# A minibinder on the helical face of a STAS/SEC14 domain

The surface this binder covers is built mostly from helices and loops, with a few strand residues among them. It mixes aliphatic and aromatic side chains with charged ones, and belongs to a STAS/SEC14 domain-containing protein from Nocardiopsis. The partner is a three-helix minibinder of 64 residues. All structures and binding outcomes here are computed, and none is measured.

Target sequence: MYQRLERGQGNVVAYEIGDSVTEEEVREILGQLREAVGEHGRIRLLVRMRGWPENATAALTERLRFAKDHFGDIDRYAVVGDHRLAEFLTEATDKVVDMELRHFDHSDEEAAWAWVGGS

Starting binder sequence: SPEALVARFMALQPLPIGAIIYKGVEAKARGGSPEEIRAAMERQLEKLRKEILAVAEQIDKEDQ

Predicted starting complex, target first:
Amino acid sequence: MYQRLERGQGNVVAYEIGDSVTEEEVREILGQLREAVGEHGRIRLLVRMRGWPENATAALTERLRFAKDHFGDIDRYAVVGDHRLAEFLTEATDKVVDMELRHFDHSDEEAAWAWVGGS
Amino acid sequence: SPEALVARFMALQPLPIGAIIYKGVEAKARGGSPEEIRAAMERQLEKLRKEILAVAEQIDKEDQ
Repeated sequence: MYQRLERGQGNVVAYEIGDSVTEEEVREILGQLREAVGEHGRIRLLVRMRGWPENATAALTERLRFAKDHFGDIDRYAVVGDHRLAEFLTEATDKVVDMELRHFDHSDEEAAWAWVGGS
Repeated sequence: SPEALVARFMALQPLPIGAIIYKGVEAKARGGSPEEIRAAMERQLEKLRKEILAVAEQIDKEDQ
């Protein structure tokens, strides 16, 4: 289950995802991301994680193809989730070339919005 | 390279990130030490990396 967040405007695309996402829902998200990249060139992405999705491989081929095609088109990526998300993932980000990835606790979501929307 | 794509995919995508963290949270709930929590997450990371790498390699094959 996912919801597009209306606060994402301009080149900022934002979603909330829950404990499960279907392959059809993933394809919808990918279509929306391709449209945003087509309109804006480079985009910023915010994802609010409400849970811990068990199915990590939904629509995997399509997701990997999107990543291969558009990796350089996402310039800021904020993941908003439980504080344990930031704790466990901080050390995984040290070799990102053209994209900045940041993890924010739910209590810091306003900082995430400011960051993806800023210069 | 397929390996570089997989590494970035796993770091950037909410589904792989969530699945790895889930294993860490599960291990902590069972009373795992910091080392046991890290090991559980590393096992899930490697499992997912291998599965995702197979698809990434197939994509590169098809694109040639």

Each step makes one or more replacements in the parent, the best binder so far, and compares the variant with it.

## Step 1. p.Pro16Ile

Binder Pro16, in helix 2, only grazes target Ala56 and Arg63. Introducing p.Pro16Ile is predicted to raise binding, and the variant becomes the parent. Ile16 rests against target Ala56, so fuller nonpolar contact may explain the gain. Elsewhere, binder Ile21 reaches target Arg84, while binder Leu15 leaves target Arg63.

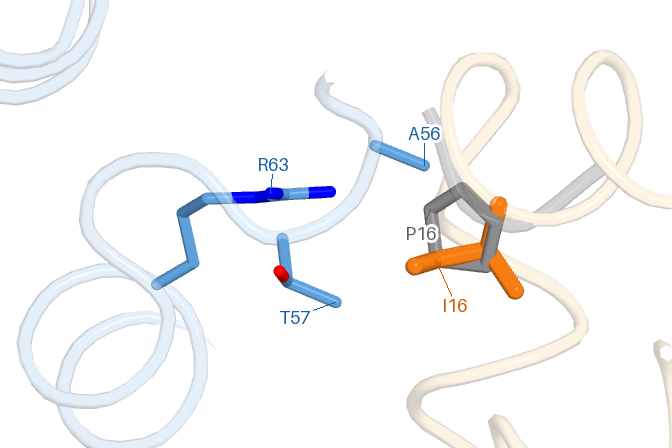
The p.Pro16Ile site, with the old side chain gray, the new one orange, and target Ala56, Thr57 and Arg63 blue. Each close-up shows one of several predicted models, with close polar atoms joined by dashes; a bond that most other predictions lack is treated as absent in the text.

## Step 2. p.Gln13Asp

Binder Gln13, in the loop between helices 1 and 2, hydrogen-bonds to target Arg63. After p.Gln13Asp, predicted binding improves greatly, and the replacement is carried forward. Asp13 forms a salt bridge with the same arginine, and the added charge complementarity is the likely cause. Binder Leu15 also regains target Arg63, although binder Pro14 loses target Met49 and Tyr77.

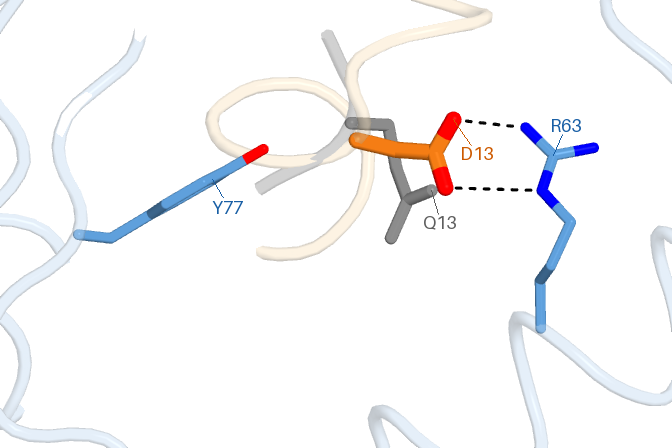
The p.Gln13Asp site with target Arg63 and Tyr77.

## Step 3. p.Phe9Ala

Binder Phe9, in helix 1, lies against target Leu60, Arg63 and Leu64. The prediction for p.Phe9Ala is a probable wash, and the parent stays. Ala9 merely brushes target Leu64, binder Ile16 loses target Ala56, and binder Pro14 recovers target Met49. The contacts do not explain why removing the ring costs so little.

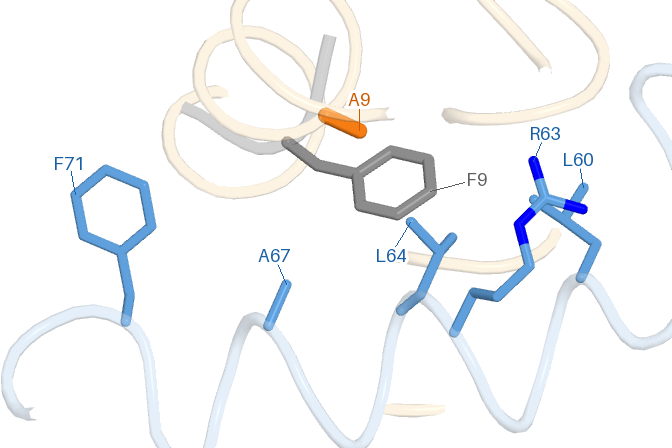
The p.Phe9Ala site with target Leu60, Arg63 and Leu64.

## Step 4. p.Ala11Ile and p.Asp13Trp

Binder Ala11, in helix 1, lightly touches target Leu101, while binder Asp13 pairs with target Arg63. Modelled binding by the variant with p.Ala11Ile and p.Asp13Trp falls far behind that of the parent, so neither is kept. Ile11 meets target Ala92 and Leu101, and Trp13 meets target Leu89 and Leu101. The salt bridge to Arg63 disappears, as does one between binder Arg38 and target Glu91. The new packing apparently cannot compensate, but this step does not separate the replacements.

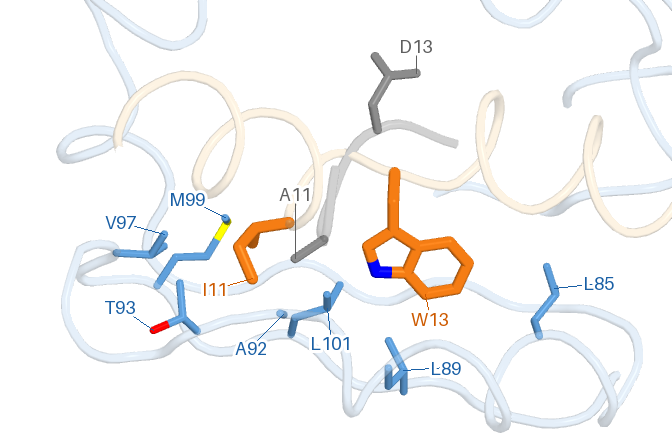
The p.Ala11Ile and p.Asp13Trp sites with target Leu89, Ala92 and Leu101.

## Step 5. p.Asp13Leu

Binder Asp13, the partner of target Arg63, gives way to a nonpolar residue of similar shape. As a result of p.Asp13Leu, much predicted affinity is lost, and the parent stands. Leu13 finds no lasting contact. Neighbouring binder Leu12 gains target Ala67 but loses target Phe71 and its backbone hydrogen bond to target Tyr77. Removing the charge pair probably does the harm, and may also unsettle the adjoining backbone.

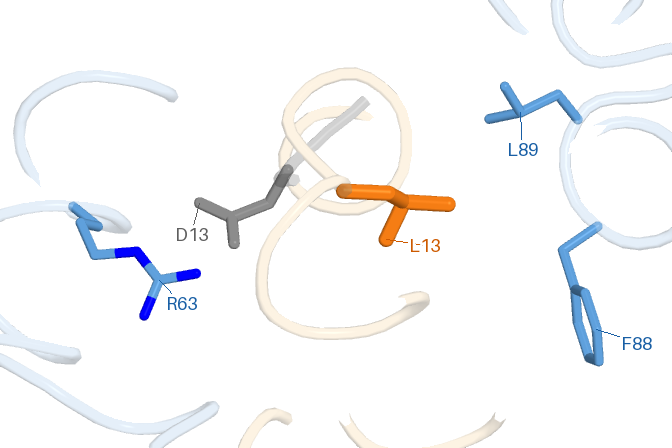
The p.Asp13Leu site with target Arg63, Phe88 and Leu89.

## Step 6. p.Asp13Trp

Tryptophan again replaces the binder aspartate that pairs with target Arg63, now with binder Ala11 unchanged. The model indicates that p.Asp13Trp greatly weakens the interface, and it is set aside. Trp13 lies against target Leu30 and Arg63, while binder Leu12 trades target Phe71 for Phe66 and Ala67. This replacement alone thus suffices for a loss like that in step 4, probably because packing beside the arginine cannot substitute for balancing its charge.

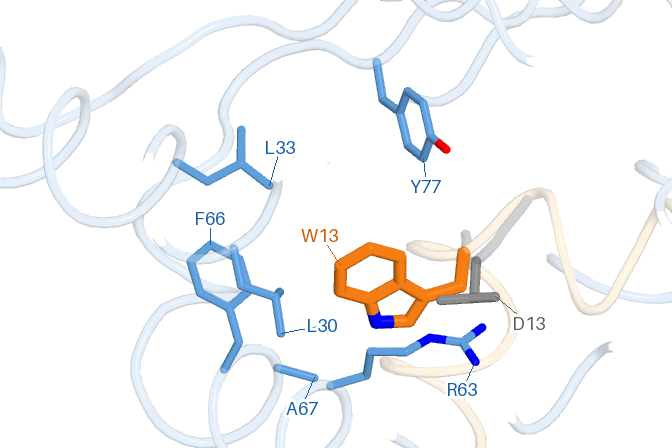
The p.Asp13Trp site with target Leu30, Arg63, Phe66 and Ala67.

## Step 7. p.Phe9Met

A flexible chain replaces the binder Phe9 ring, which covers target Leu60, Arg63 and Leu64. Introducing p.Phe9Met is expected to leave binding intact, and the parent is retained. Met9 keeps the last two contacts, and as with alanine, the ring seems dispensable. The bridge from binder Arg38 to target Glu91 vanishes here, as in steps 4 to 6, so its absence is unlikely to explain those losses.

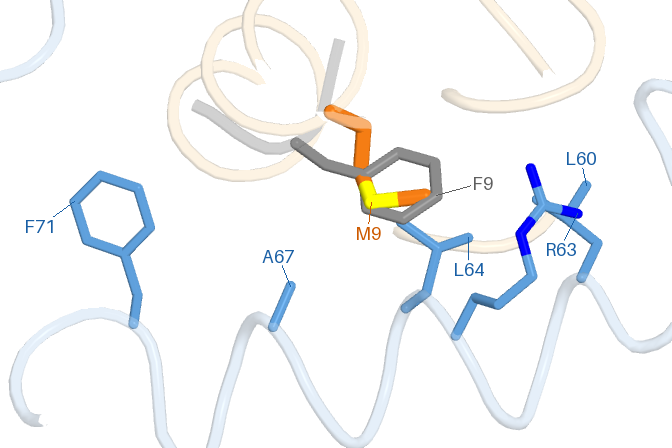
The p.Phe9Met site with target Leu60, Arg63 and Leu64.

## Step 8. p.Tyr22Arg

Binder Tyr22, in helix 2, leans on Trp52 in a target loop. After p.Tyr22Arg, computed binding improves, giving a new parent. Arg22 packs against target Trp52 and Glu54, hydrogen-bonds to the backbone of that tryptophan, and forms salt bridges with target Asp19 and Glu54. Arginine probably suits the site because its long stem preserves packing while its charged tip engages the acidic loops.

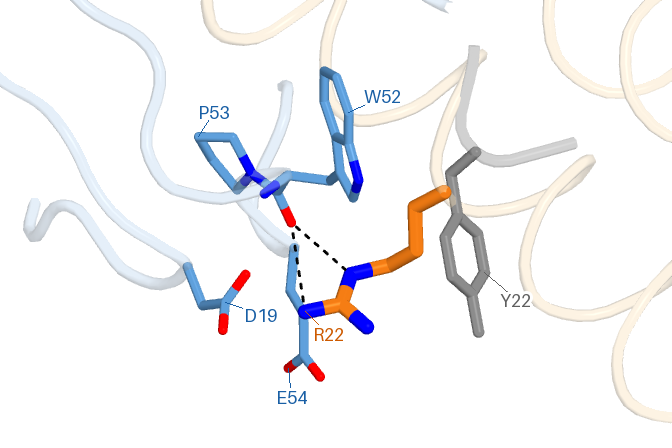
The p.Tyr22Arg site with target Asp19, Trp52 and Glu54.

## Step 9. p.Leu12Val

Binder Leu12 ends helix 1 among target Phe71, Tyr77, Met99 and Leu101, with a backbone hydrogen bond to Tyr77. The computed verdict on p.Leu12Val is a probable tie, so leucine stays. Val12 keeps all of these except Leu101, suggesting that a smaller aliphatic residue fills the site adequately.

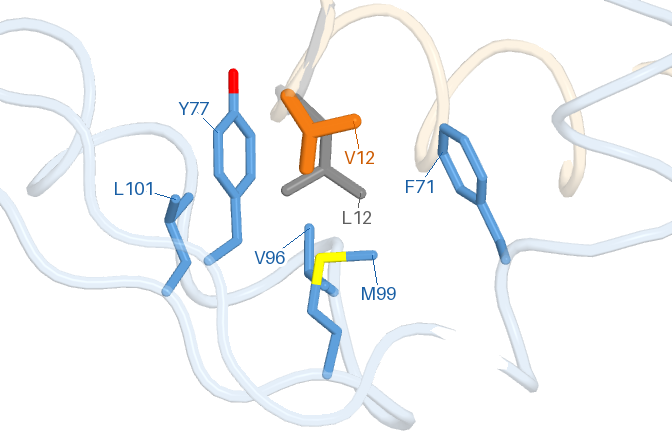
The p.Leu12Val site with target Phe71, Tyr77, Met99 and Leu101.

## Step 10. p.Arg8Lys

Binder Arg8, in helix 1, contacts target Phe71 and forms a salt bridge with target Asp98. Predicted binding by the p.Arg8Lys variant resembles that of the parent, which remains. Lys8 lies against target Phe71 and Val96 without the bridge. Either that charge pair contributes little or the new packing offsets its loss.

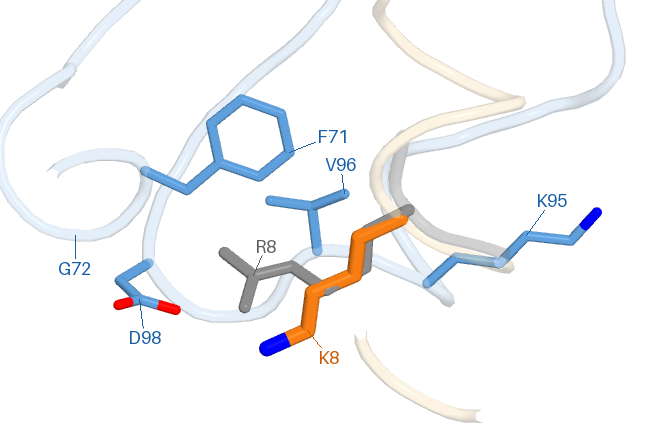
The p.Arg8Lys site with target Phe71, Val96 and Asp98.

## Step 11. p.Glu62Ala

Binder Glu62, near the end of helix 3, makes a salt bridge with target Arg65. With p.Glu62Ala, modelled affinity is neither gained nor lost, and glutamate stays. Ala62 scarcely reaches the arginine. Binder Asp63 also pairs with it, which may make the glutamate redundant.

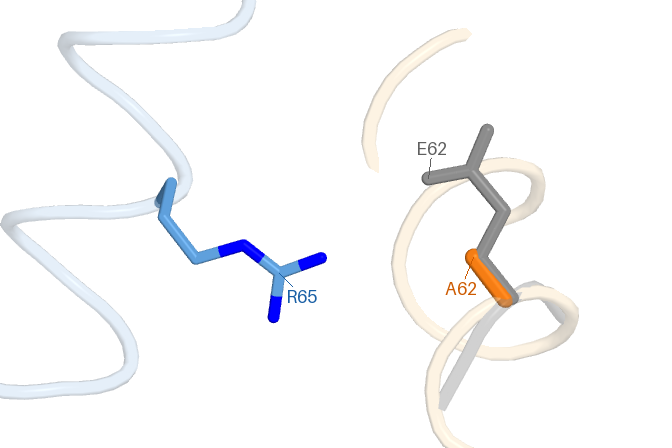
The p.Glu62Ala site with target Arg65.

## Step 12. p.Asp13Asn

The binder Asp13 carboxylate, paired with target Arg63, becomes a neutral amide. According to the model, p.Asp13Asn weakens the interface, and it is not adopted. Asn13 holds the arginine through a hydrogen bond only. Because the side chains are nearly the same size, this comparison points most directly to charge as the useful property.

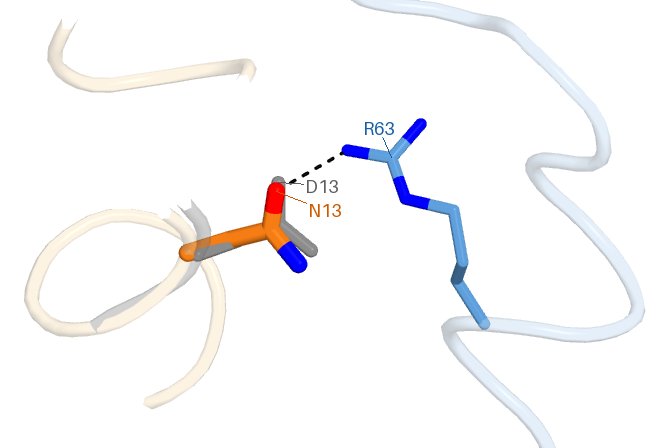
The p.Asp13Asn site with target Arg63.

## Step 13. p.Glu51Ala

Binder Glu51, in helix 3, makes glancing contact with target Thr57. Introducing p.Glu51Ala is predicted to leave binding about level, and the parent is unchanged. Ala51 has no persistent target contact, consistent with a peripheral position.

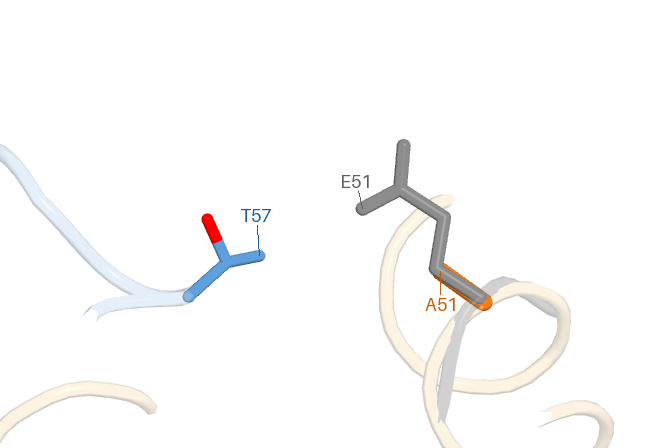
The p.Glu51Ala site with target Thr57.

## Step 14. p.Ala19Ser and p.Leu45Arg

Binder Ala19, in helix 2, skims target Pro53 and Ala56, while binder Leu45, in helix 3, has no stable target contact. After p.Ala19Ser and p.Leu45Arg, predicted binding improves, and both enter the parent. Ser19 settles against target Ala56, and Arg45 just reaches target Phe88 and Glu91. Binder Ala11 gains target Ala92, although binder Lys28 approaches the like charge of target Arg84. Closer packing or attraction to the glutamate may help, but neither replacement can be credited alone.

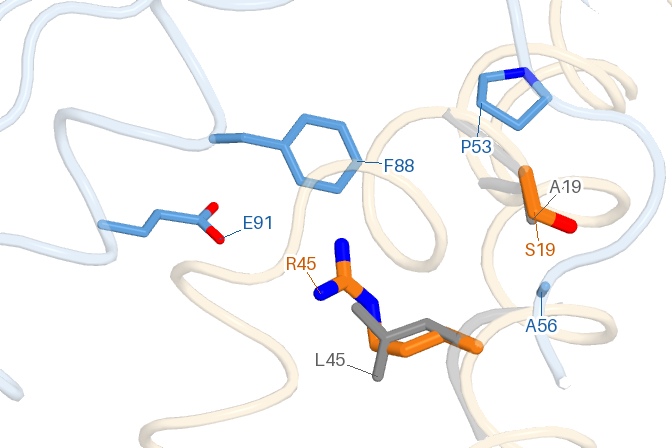
The p.Ala19Ser and p.Leu45Arg sites with target Pro53, Ala56, Phe88 and Glu91.

## Step 15. p.Leu15Met

Binder Leu15, in helix 2, nestles among target Ile17, Val21, Pro53 and Arg63. For p.Leu15Met the prediction is a probable wash, and leucine is kept. Met15 gives up target Ile17 and adds target Tyr2, Val26 and Ala56. The cost of ordering a more flexible chain may cancel the benefit of its wider reach.

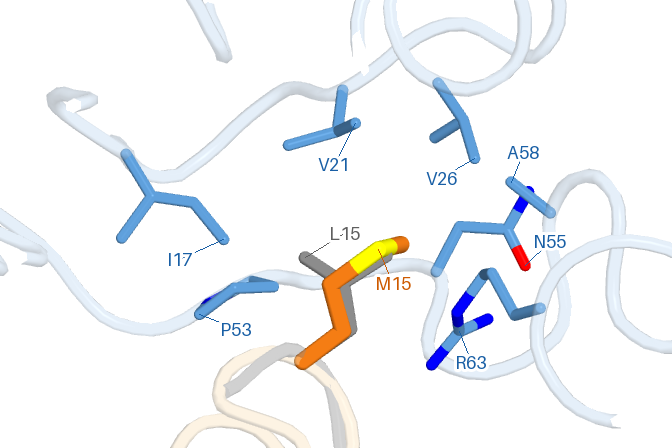
The p.Leu15Met site with target Ile17, Val21, Val26, Pro53 and Arg63.

## Step 16. p.Arg8Lys

In the current parent, binder Arg8 only brushes target Phe71 and Lys95. Computed binding by the p.Arg8Lys variant is similar to the parent's, so arginine remains. Lys8 again rests on target Phe71 and Val96, and the two basic residues appear interchangeable in both backgrounds.

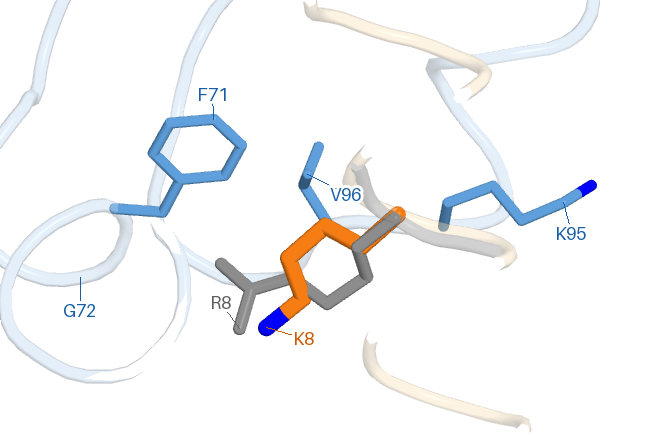
The p.Arg8Lys site with target Phe71, Lys95 and Val96.

## Step 17. p.Val55Leu

Binder Val55, in helix 3, sits against target Leu60, Thr61 and Leu64. As a result of p.Val55Leu, predicted affinity is neither gained nor lost, and valine stays. Leu55 retains only Leu60, binder Ile16 loses target Ala56, and binder Ile59 loses target Thr61. These sparser contacts leave the even outcome unexplained.

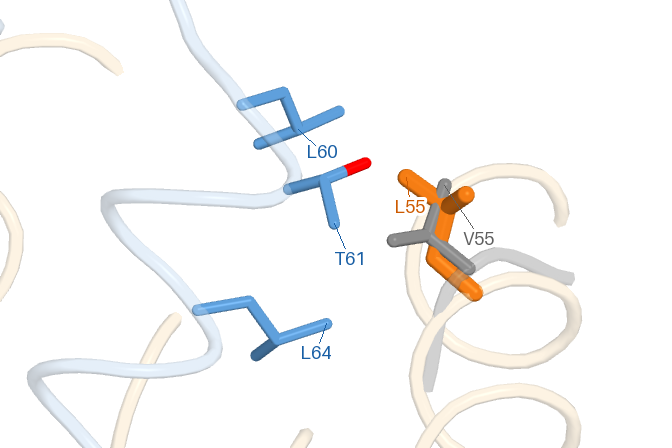
The p.Val55Leu site with target Leu60, Thr61 and Leu64.

## What the target asks of a binder

The best design in the series is that of step 14, carrying p.Gln13Asp, p.Pro16Ile, p.Ala19Ser, p.Tyr22Arg and p.Leu45Arg. Its predicted binding far exceeds that of the starting design, and its interface is modelled with confidence.

Final binder sequence: SPEALVARFMALDPLIIGSIIRKGVEAKARGGSPEEIRAAMERQREKLRKEILAVAEQIDKEDQ

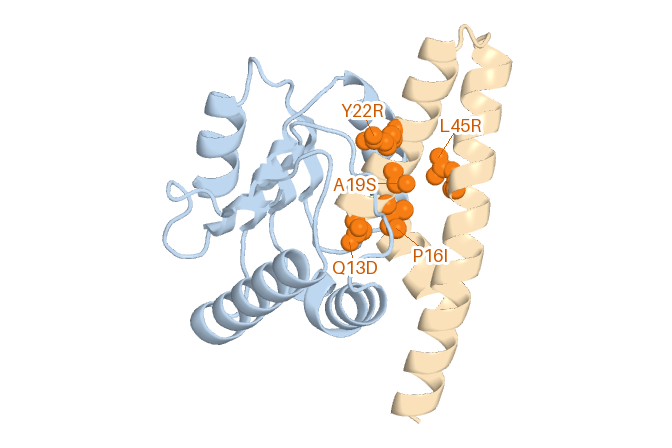
The final complex, with the target pale blue, the binder pale orange, and side chains that differ from the start as orange spheres.

The predictions favor complementary charges at particular sites within a broad nonpolar interface. Foremost is aspartate at binder position 13, facing target Arg63. Neutral amides fare worse there, and leucine and tryptophan are the clearest choices to avoid. Arginine is favored at binder position 22, beside target Asp19, Trp52 and Glu54, as is isoleucine over proline at position 16. Binder Ser19 and Arg45 are supported only as a pair.

Nonpolar binder residues supply most of the modelled packing, with leucine or valine accepted at positions 12 and 55, and leucine or methionine at 15. Binder Leu5, Pro14, Ile21, Ile52 and Ile59 also line the interface but are not varied. The replacements tried at binder positions 8, 9, 51 and 62 make little predicted difference, even when a salt bridge disappears. A charge pair's value therefore appears to depend on its setting, and the one the predictions most favor preserving is that with target Arg63.